# Shaping a minibinder against a DinB-like protein

The target is a DinB-like domain-containing protein from Bacillales, possibly a single domain of it. Its binding site combines histidine-rich helices, a stretch of strand and several loops. Facing it is a 63-residue minibinder with two helices and a short tail.

Target sequence: MKFKLGEAMEVLERTPRVLDILLGGLSPGWLGANEGEGTWNPVEVVDHLIEGEKHNWVPRLKFMLEKGEEESFPPFDRFSHLKKEEQTVARKLHEFKEIRAENLALLRELMVTEDRLEAAGKHPAFGTVKARELVSTWAVHDLTHLSQIARVMAERYRKDVGPWVEYLGILSRNGNAGLGEEK

Starting binder: NDDEAEARAIYAMYKRMMEEIERLMEEVENDEDLDEEERGEKLRRLDRIKEQLQDWAFMYGMV

Predicted structure:
Amino acid sequence: MKFKLGEAMEVLERTPRVLDILLGGLSPGWLGANEGEGTWNPVEVVDHLIEGEKHNWVPRLKFMLEKGEEESFPPFDRFSHLKKEEQTVARKLHEFKEIRAENLALLRELMVTEDRLEAAGKHPAFGTVKARELVSTWAVHDLTHLSQIARVMAERYRKDVGPWVEYLGILSRNGNAGLGEEK
Amino acid sequence: NDDEAEARAIYAMYKRMMEEIERLMEEVENDEDLDEEERGEKLRRLDRIKEQLQDWAFMYGMV
Repeated sequence: MKFKLGEAMEVLERTPRVLDILLGGLSPGWLGANEGEGTWNPVEVVDHLIEGEKHNWVPRLKFMLEKGEEESFPPFDRFSHLKKEEQTVARKLHEFKEIRAENLALLRELMVTEDRLEAAGKHPAFGTVKARELVSTWAVHDLTHLSQIARVMAERYRKDVGPWVEYLGILSRNGNAGLGEEK
Repeated sequence: NDDEAEARAIYAMYKRMMEEIERLMEEVENDEDLDEEERGEKLRRLDRIKEQLQDWAFMYGMV
């Protein structure tokens, strides 16, 4: 299969709009829903996506192009105490949209040639990885979290769907993650 | 160097936390005092905590 940067970017450029449409203007009950103590609500998932925009994707691509395999990716989150920001979901969605747009412009510049897409980096756990694999992961990470948000919202109504609960795949123990062992 | 040593230590901690979550899931699966609804609820919560840990490890650069 030949990786095409433009196809990955089709997903990446749409994620902010999907989040706007799905989460913008929702009542607190939806925005505050989670899947049990210690699990994220949709707003916390958006916060997580914003952290990735600031500290992961483009910084890692730049590191790969600058250092290759000479040095492994450093740990990105050296902030032991990140401040929590009290912002509306609308402001968070706007921030995500703006940073993503900046990052996509940078992605186009960084990955302009096939040689750059094939650039190798060194992951401390996985060994050699390629820039195109990181970009592919970026797109699938978006899809993973969109799926998570849908699953969290569906969980809010687990009891409200009554007898249909067993017929709604998003409410199964495995959700969108595939089949695990039962019994 | 110090960055690589820190990454290895954090990865080891991640692996230990994943092992503990798996152990807790096994305990819930085998707990005969739980009815099906209670067991399902506990396993789903542990699955989601596991997902968040994997995601934090990914974002931290461990995976």

All structures and binding effects here are computed rather than measured, so they may be mistaken. Each step makes one or more swaps in the parent sequence, meaning the best design so far, and is judged against it.

## The binder's tail and the helix leading into it

Step 1. Can you tell me whether D55N with M62L leaves the binder with a stronger or weaker hold on the target?

Prediction: stronger. Binder D55 hydrogen-bonds to target H48, H141 and H145, whereas the uncharged N55 rests against target W40. Tail position 62 makes only light contact either way. The binder also shifts, bringing its E4 to target S72 and K122, and its A7 to target P124. That new seating may explain the gain, though neither swap can claim it alone. Both enter the parent sequence.

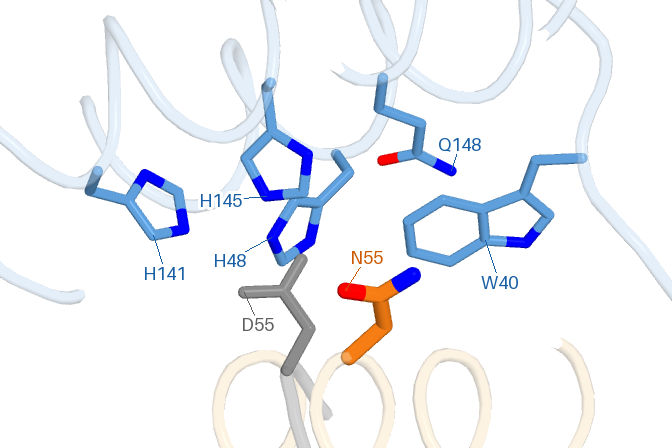
D55N near target W40, H48, H141 and H145, with the old side chain gray, the new one orange and target residues blue. These views use one predicted model apiece and draw its polar contacts as dashes; a bond that most other predictions lack is treated as absent in the text.

Step 2. Which direction does binding move with R8Y and Y60F?

Prediction: nowhere; it stays about flat. In the first helix, binder R8 grazes target P124, while Y8 lies against A125. Binder position 60 loses its hydroxyl but keeps its ring against target R78 and adds H81. The extra packing brings no clear benefit, so neither swap is kept.

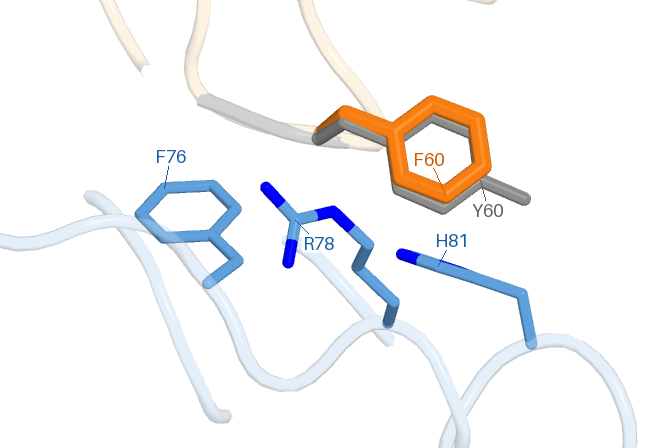
Y60F beside target F76, R78 and H81.

Step 3. Before I order M59Y, does it hurt binding?

Prediction: no, it helps. Binder M59 lies against target W40 and H81. Tyrosine keeps H81 and reaches target H48 and E51, while binder W56 takes up contact with W40. A ring with a polar tip plausibly suits these polar neighbours, and reaching H48 may matter. Y59 joins the parent sequence.

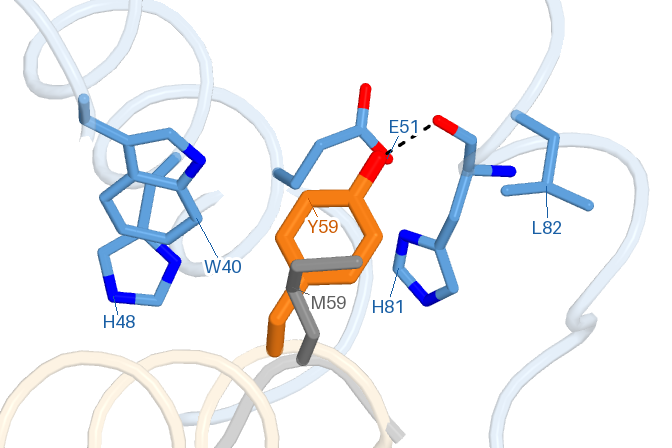
M59Y among target W40, H48, E51 and H81.

Step 4. Does the binder fare better or worse with V63M, at its very end?

Prediction: much worse. Valine and methionine both touch target F126, and both make backbone hydrogen bonds to target R60 and H123. These unchanged contacts do not explain the drop. The parent sequence keeps valine.

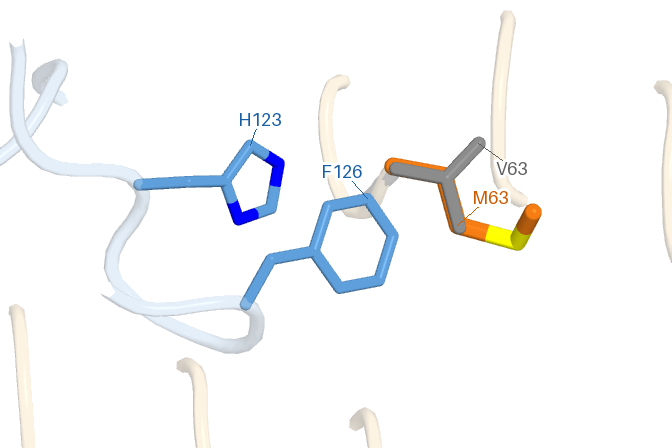
V63M next to target H123 and F126.

Step 5. Which way does binding go with D47L and G61W?

Prediction: sharply downward. Binder D47 forms a salt bridge with target R173 and a hydrogen bond to N176, while leucine only brushes R173. In the tail, W61 keeps the backbone bond to target R60 and adds packing on P74, P75 and F76, but binder W56 leaves target W40. Lost polar contacts or a bulky replacement for flexible glycine could be responsible. Both swaps are dropped.

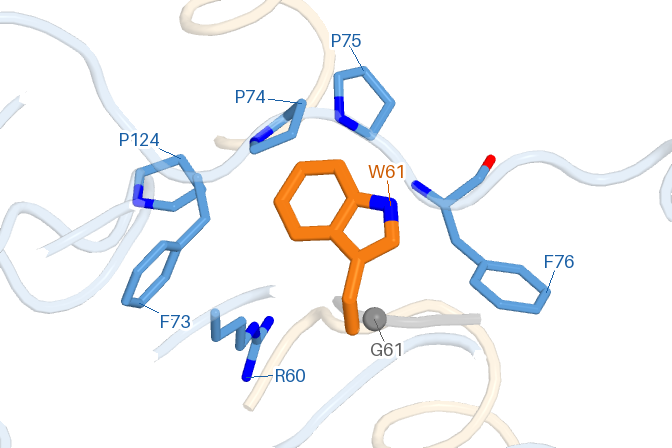
G61W near target R60, P74, P75 and F76.

Step 6. If F58L goes on the order sheet, does binding suffer?

Prediction: yes, severely. Binder F58 nestles against target W57, T137 and H141. With leucine, the model cannot place the binder reliably. Since leucine is also hydrophobic, the likely lesson is that this spot needs the size and flat face of a ring. F58 stays.

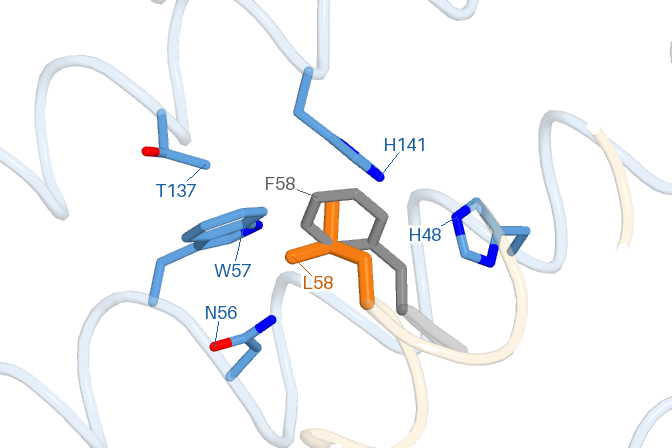
F58L by target W57, T137 and H141.

## The second helix and the target loop around W40

Step 7. Can you tell me whether R45H and R48D together tighten or loosen the binder's grip on the target?

Prediction: they loosen it greatly. Binder R45 touches target G36 and hydrogen-bonds to the backbone of E37. Binder R48 pairs with target E35, despite lying near the positive R151. After the swaps, no dependable bound arrangement emerges. Aspartate may be repelled by E35, although this pair cannot establish that. Both arginines remain.

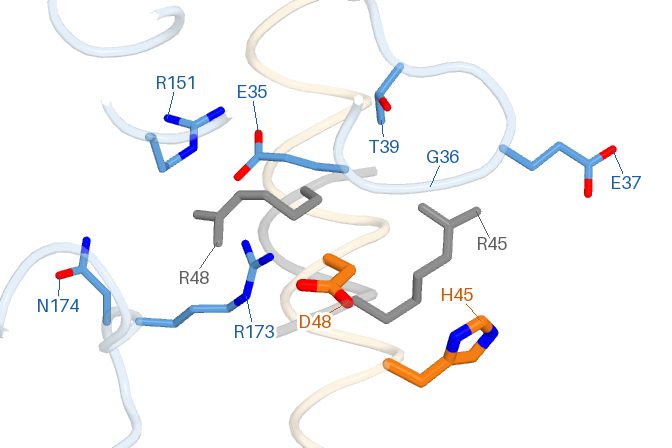
R48D and R45H near target E35, G36, E37 and R151.

Step 8. Where do E29L and F58I take binding?

Prediction: steeply down. Binder L29 cannot keep the glutamate's salt bridge to target R173. I58 loses the ring's packing on target W57, T137 and H141, offering only a backbone bond to R60. The binder shifts, and its A7 and Y11 leave the target's P124–F126 stretch. Step 6 makes the missing ring the stronger suspect. Neither swap is retained.

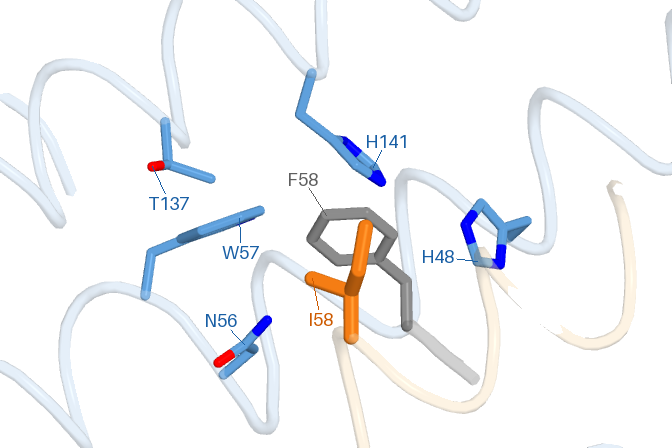
F58I with target W57, T137 and H141.

Step 9. Would ordering Q52H cost us any binding?

Prediction: yes, binding weakens. Binder Q52 lies against target W40, whereas histidine only skims G38, T39 and W40. Binder R45 also loses its bond to the target E37 backbone. Glutamine's longer, flexible arm probably fits this loop better, and it stays.

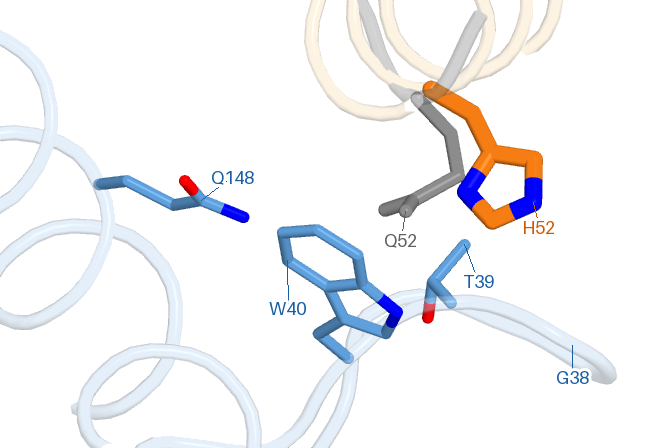
Q52H beside target G38, T39 and W40.

Step 10. With Y11L, Q52N and Y60Q, does the binder hold the target better or worse than the parent sequence does?

Prediction: considerably worse. Binder Y11 covers target A125 and F126, but leucine reaches only A125. The shorter N52 trades packing on target W40 for a bond to the G38 backbone, and binder W56 loses W40 too. Position 60 stays peripheral. Reduced contact with the target's aromatic rings is a plausible cause, and all three swaps are set aside.

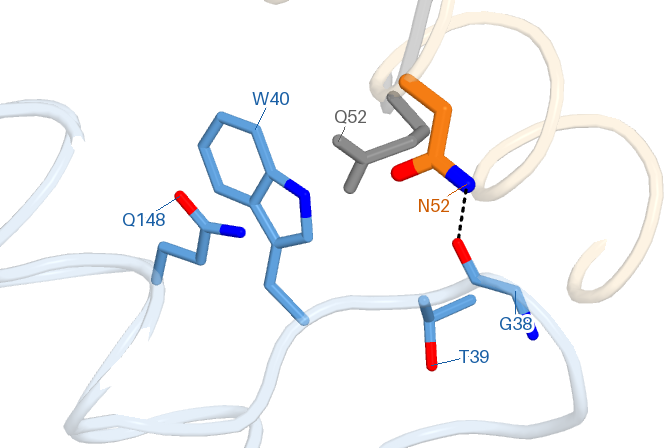
Q52N beside target G38, T39 and W40.

Step 11. Which direction does binding move with R48M and F58S?

Prediction: a long way downward. Methionine cannot supply binder R48's salt bridge to target E35, and serine is too small to cover target W57, T137 and H141. The binder's placement becomes uncertain. Since F58L alone is so damaging, this step says little about R48M. The parent sequence stands.

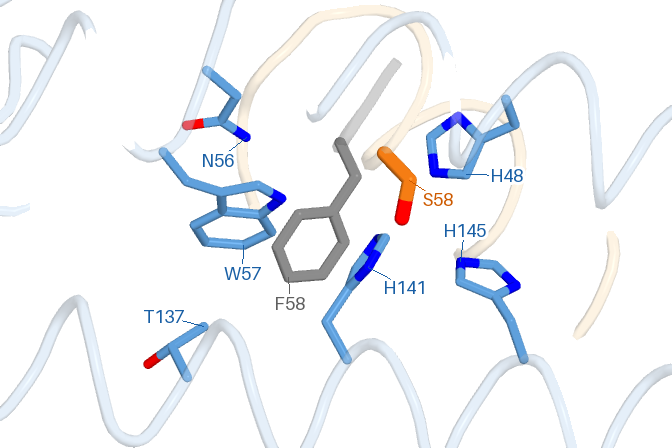
F58S near target W57, T137 and H141.

## The target's R173 region and the binder's flanks

Step 12. Before I order D35S, E36K and V63M, do they hurt binding?

Prediction: yes, binding suffers. Binder position 35 makes no lasting contact either way, while K36 gains a salt bridge to target E166. M63 moves from target H123 and F126 toward N56 and H141. Binder Q52 and W56 lose target W40, and binder F58 loses target W57. The new charge pair apparently cannot offset that disrupted packing, so nothing carries forward.

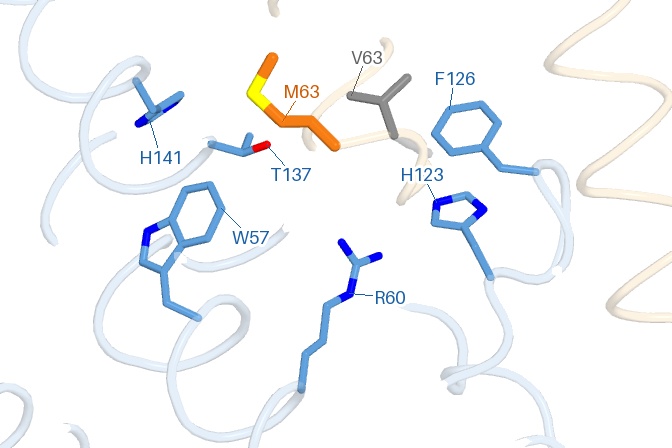
V63M among target R60, H123, F126 and H141.

Step 13. Is the binder better or worse off with D47G and Y60F?

Prediction: worse. Binder G47 gives up aspartate's bonds to target R173 and N176 and just grazes L179. F60 settles against target R78, having previously only brushed F76 as tyrosine. Binder E29 and L43 lose target R173, and binder Y59 loses target H48. Y60F appears harmless in step 2, so suspicion falls on glycine, which tends to loosen helices. Neither is kept.

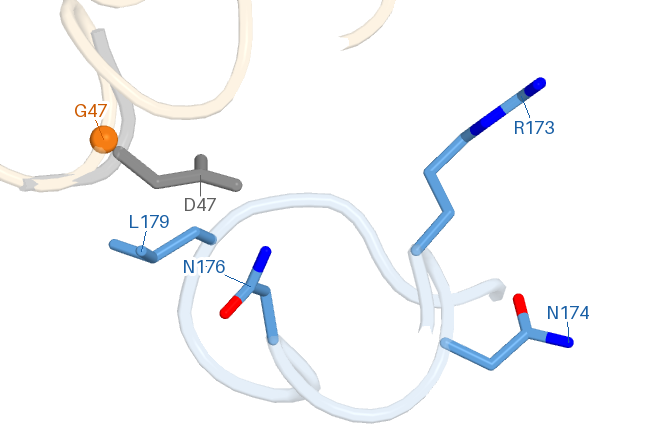
D47G near target R173, N176 and L179.

Step 14. Which way do R8Y and L43Y move binding?

Prediction: neither way; it is roughly level. Binder Y8 again meets target A125. Binder L43 rests on target R173, whereas Y43 makes only glancing contact with N174. The salt bridges from binder E29 and D47 to R173 both disappear, suggesting that they are dispensable. The parent sequence is unchanged.

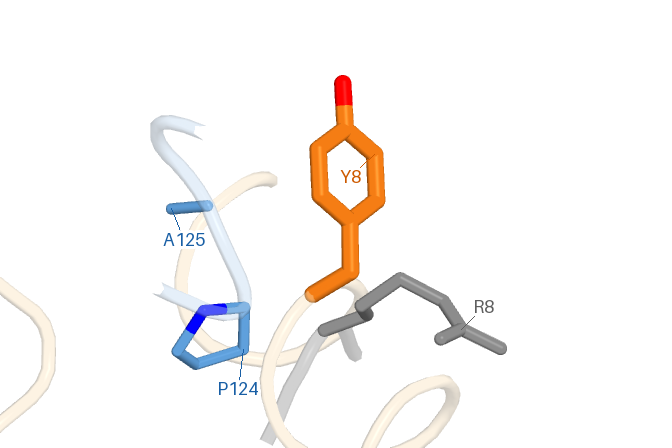
R8Y beside target P124 and A125.

Step 15. With E29I, L43Q and R45Y on the order sheet, is binding harmed?

Prediction: no, the effect is essentially neutral. Binder I29 loses the salt bridge to target R173, but Q43 still lies against that residue, now joined by binder M25. Y45 reproduces arginine's contacts with target G36 and the E37 backbone, so positive charge seems unnecessary there. With no gain, the swaps are left behind.

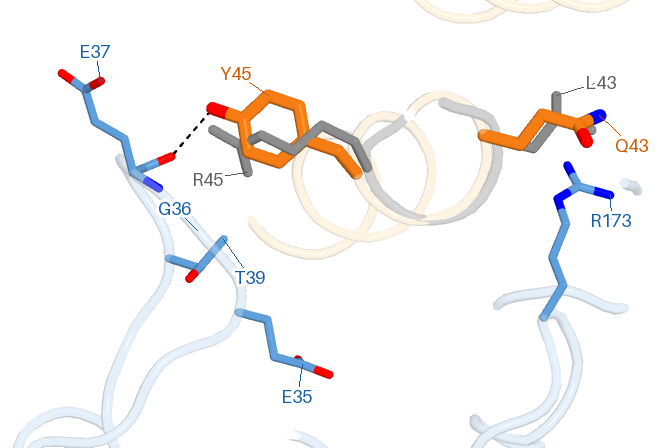
R45Y and L43Q near target G36, E37 and R173.

Step 16. Can you say whether D47K and L62N leave the binder attached more firmly or less?

Prediction: much less firmly. Lysine puts a positive charge where binder D47 pairs with target R173. Asparagine replaces a hydrophobic tail residue that lightly touches target H123 and A125. The model finds no trustworthy docking. Repulsion is a reasonable guess, but the two effects cannot be separated, and both swaps are discarded.

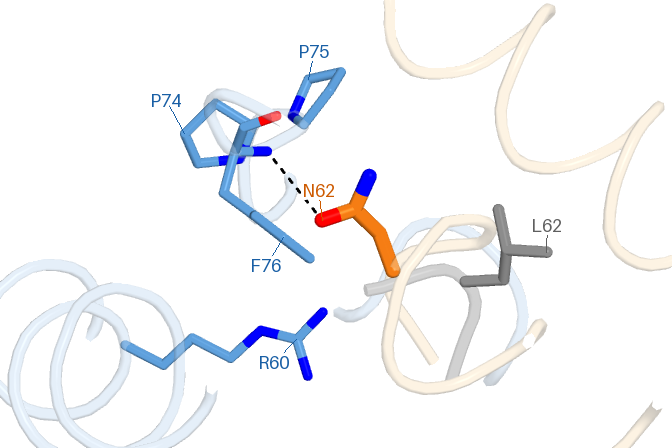
L62N with target R60, P74, P75 and F76.

Step 17. Where does binding head with E4S, Y60W and V63A?

Prediction: strongly downward. Binder S4 loses glutamate's hydrogen bond to target S72, and W60 only skims target F76 and R78. A63 keeps its backbone bonds but no longer reaches target F126. Binder A7 also leaves target P124. Several losses around the target's strand may add up here. The parent sequence holds.

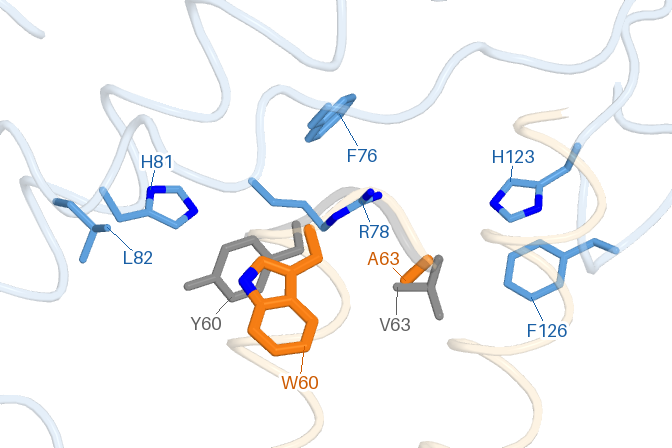
V63A and Y60W with target F76, R78, H123 and F126.

Step 18. Before I order D47T, Y59S and L62I, do they hurt binding?

Prediction: no, they help. Binder T47 exchanges the bonds to target R173 and N176 for packing on A177. The target loop engages differently: binder M25 meets A177, L43 meets N174, and R44 bonds to the R173 backbone. Binder S59 replaces tyrosine's broad packing with a hydrogen bond to target H48, while I62 remains a light contact. Either the loop's new fit or the H48 bond could account for the gain. All three swaps are kept.

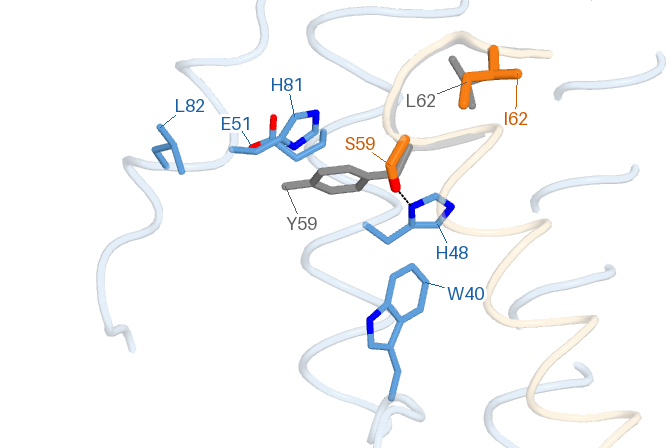
Y59S and L62I, with target W40, H48, E51 and H81.

## The whole interface

Step 18 gives the best design overall, carrying D47T, D55N, M59S and M62I relative to the start. It is predicted to bind far better than the starting binder, with a confidently modelled interface.

Final binder: NDDEAEARAIYAMYKRMMEEIERLMEEVENDEDLDEEERGEKLRRLTRIKEQLQNWAFSYGIV

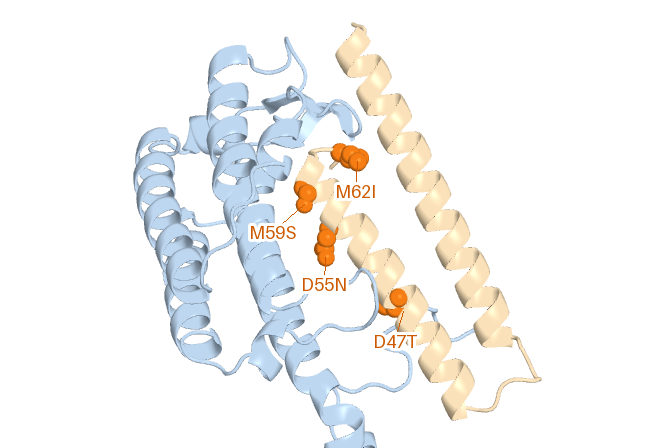
The final complex, with the target pale blue, the binder pale orange and side chains that differ from the start as orange spheres.

What does this target want? The predictions most clearly favor phenylalanine at binder position 58, against target W57, T137 and H141, and compact valine at 63, against target F126. They also favor glutamine at 52, which joins binder N55 and W56 around target W40. Binder position 59 does well with tyrosine or serine, both of which reach target H48.

With less direct evidence, they support keeping binder R48 opposite target E35, and binder E4, A7 and Y11 along the target's strand. Threonine at binder 47 and isoleucine at 62 suit the best combination, though neither is tested alone. Binder positions 8, 43 and 45 tolerate some variety, and salt bridges to target R173 appear optional.

The predictions argue against removing the ring at binder 58, lengthening 63 to methionine or putting histidine at 52. Glycine, leucine or lysine at 47, tryptophan at 61 and alanine at 63 also warrant caution, as each appears only in combinations expected to bind worse.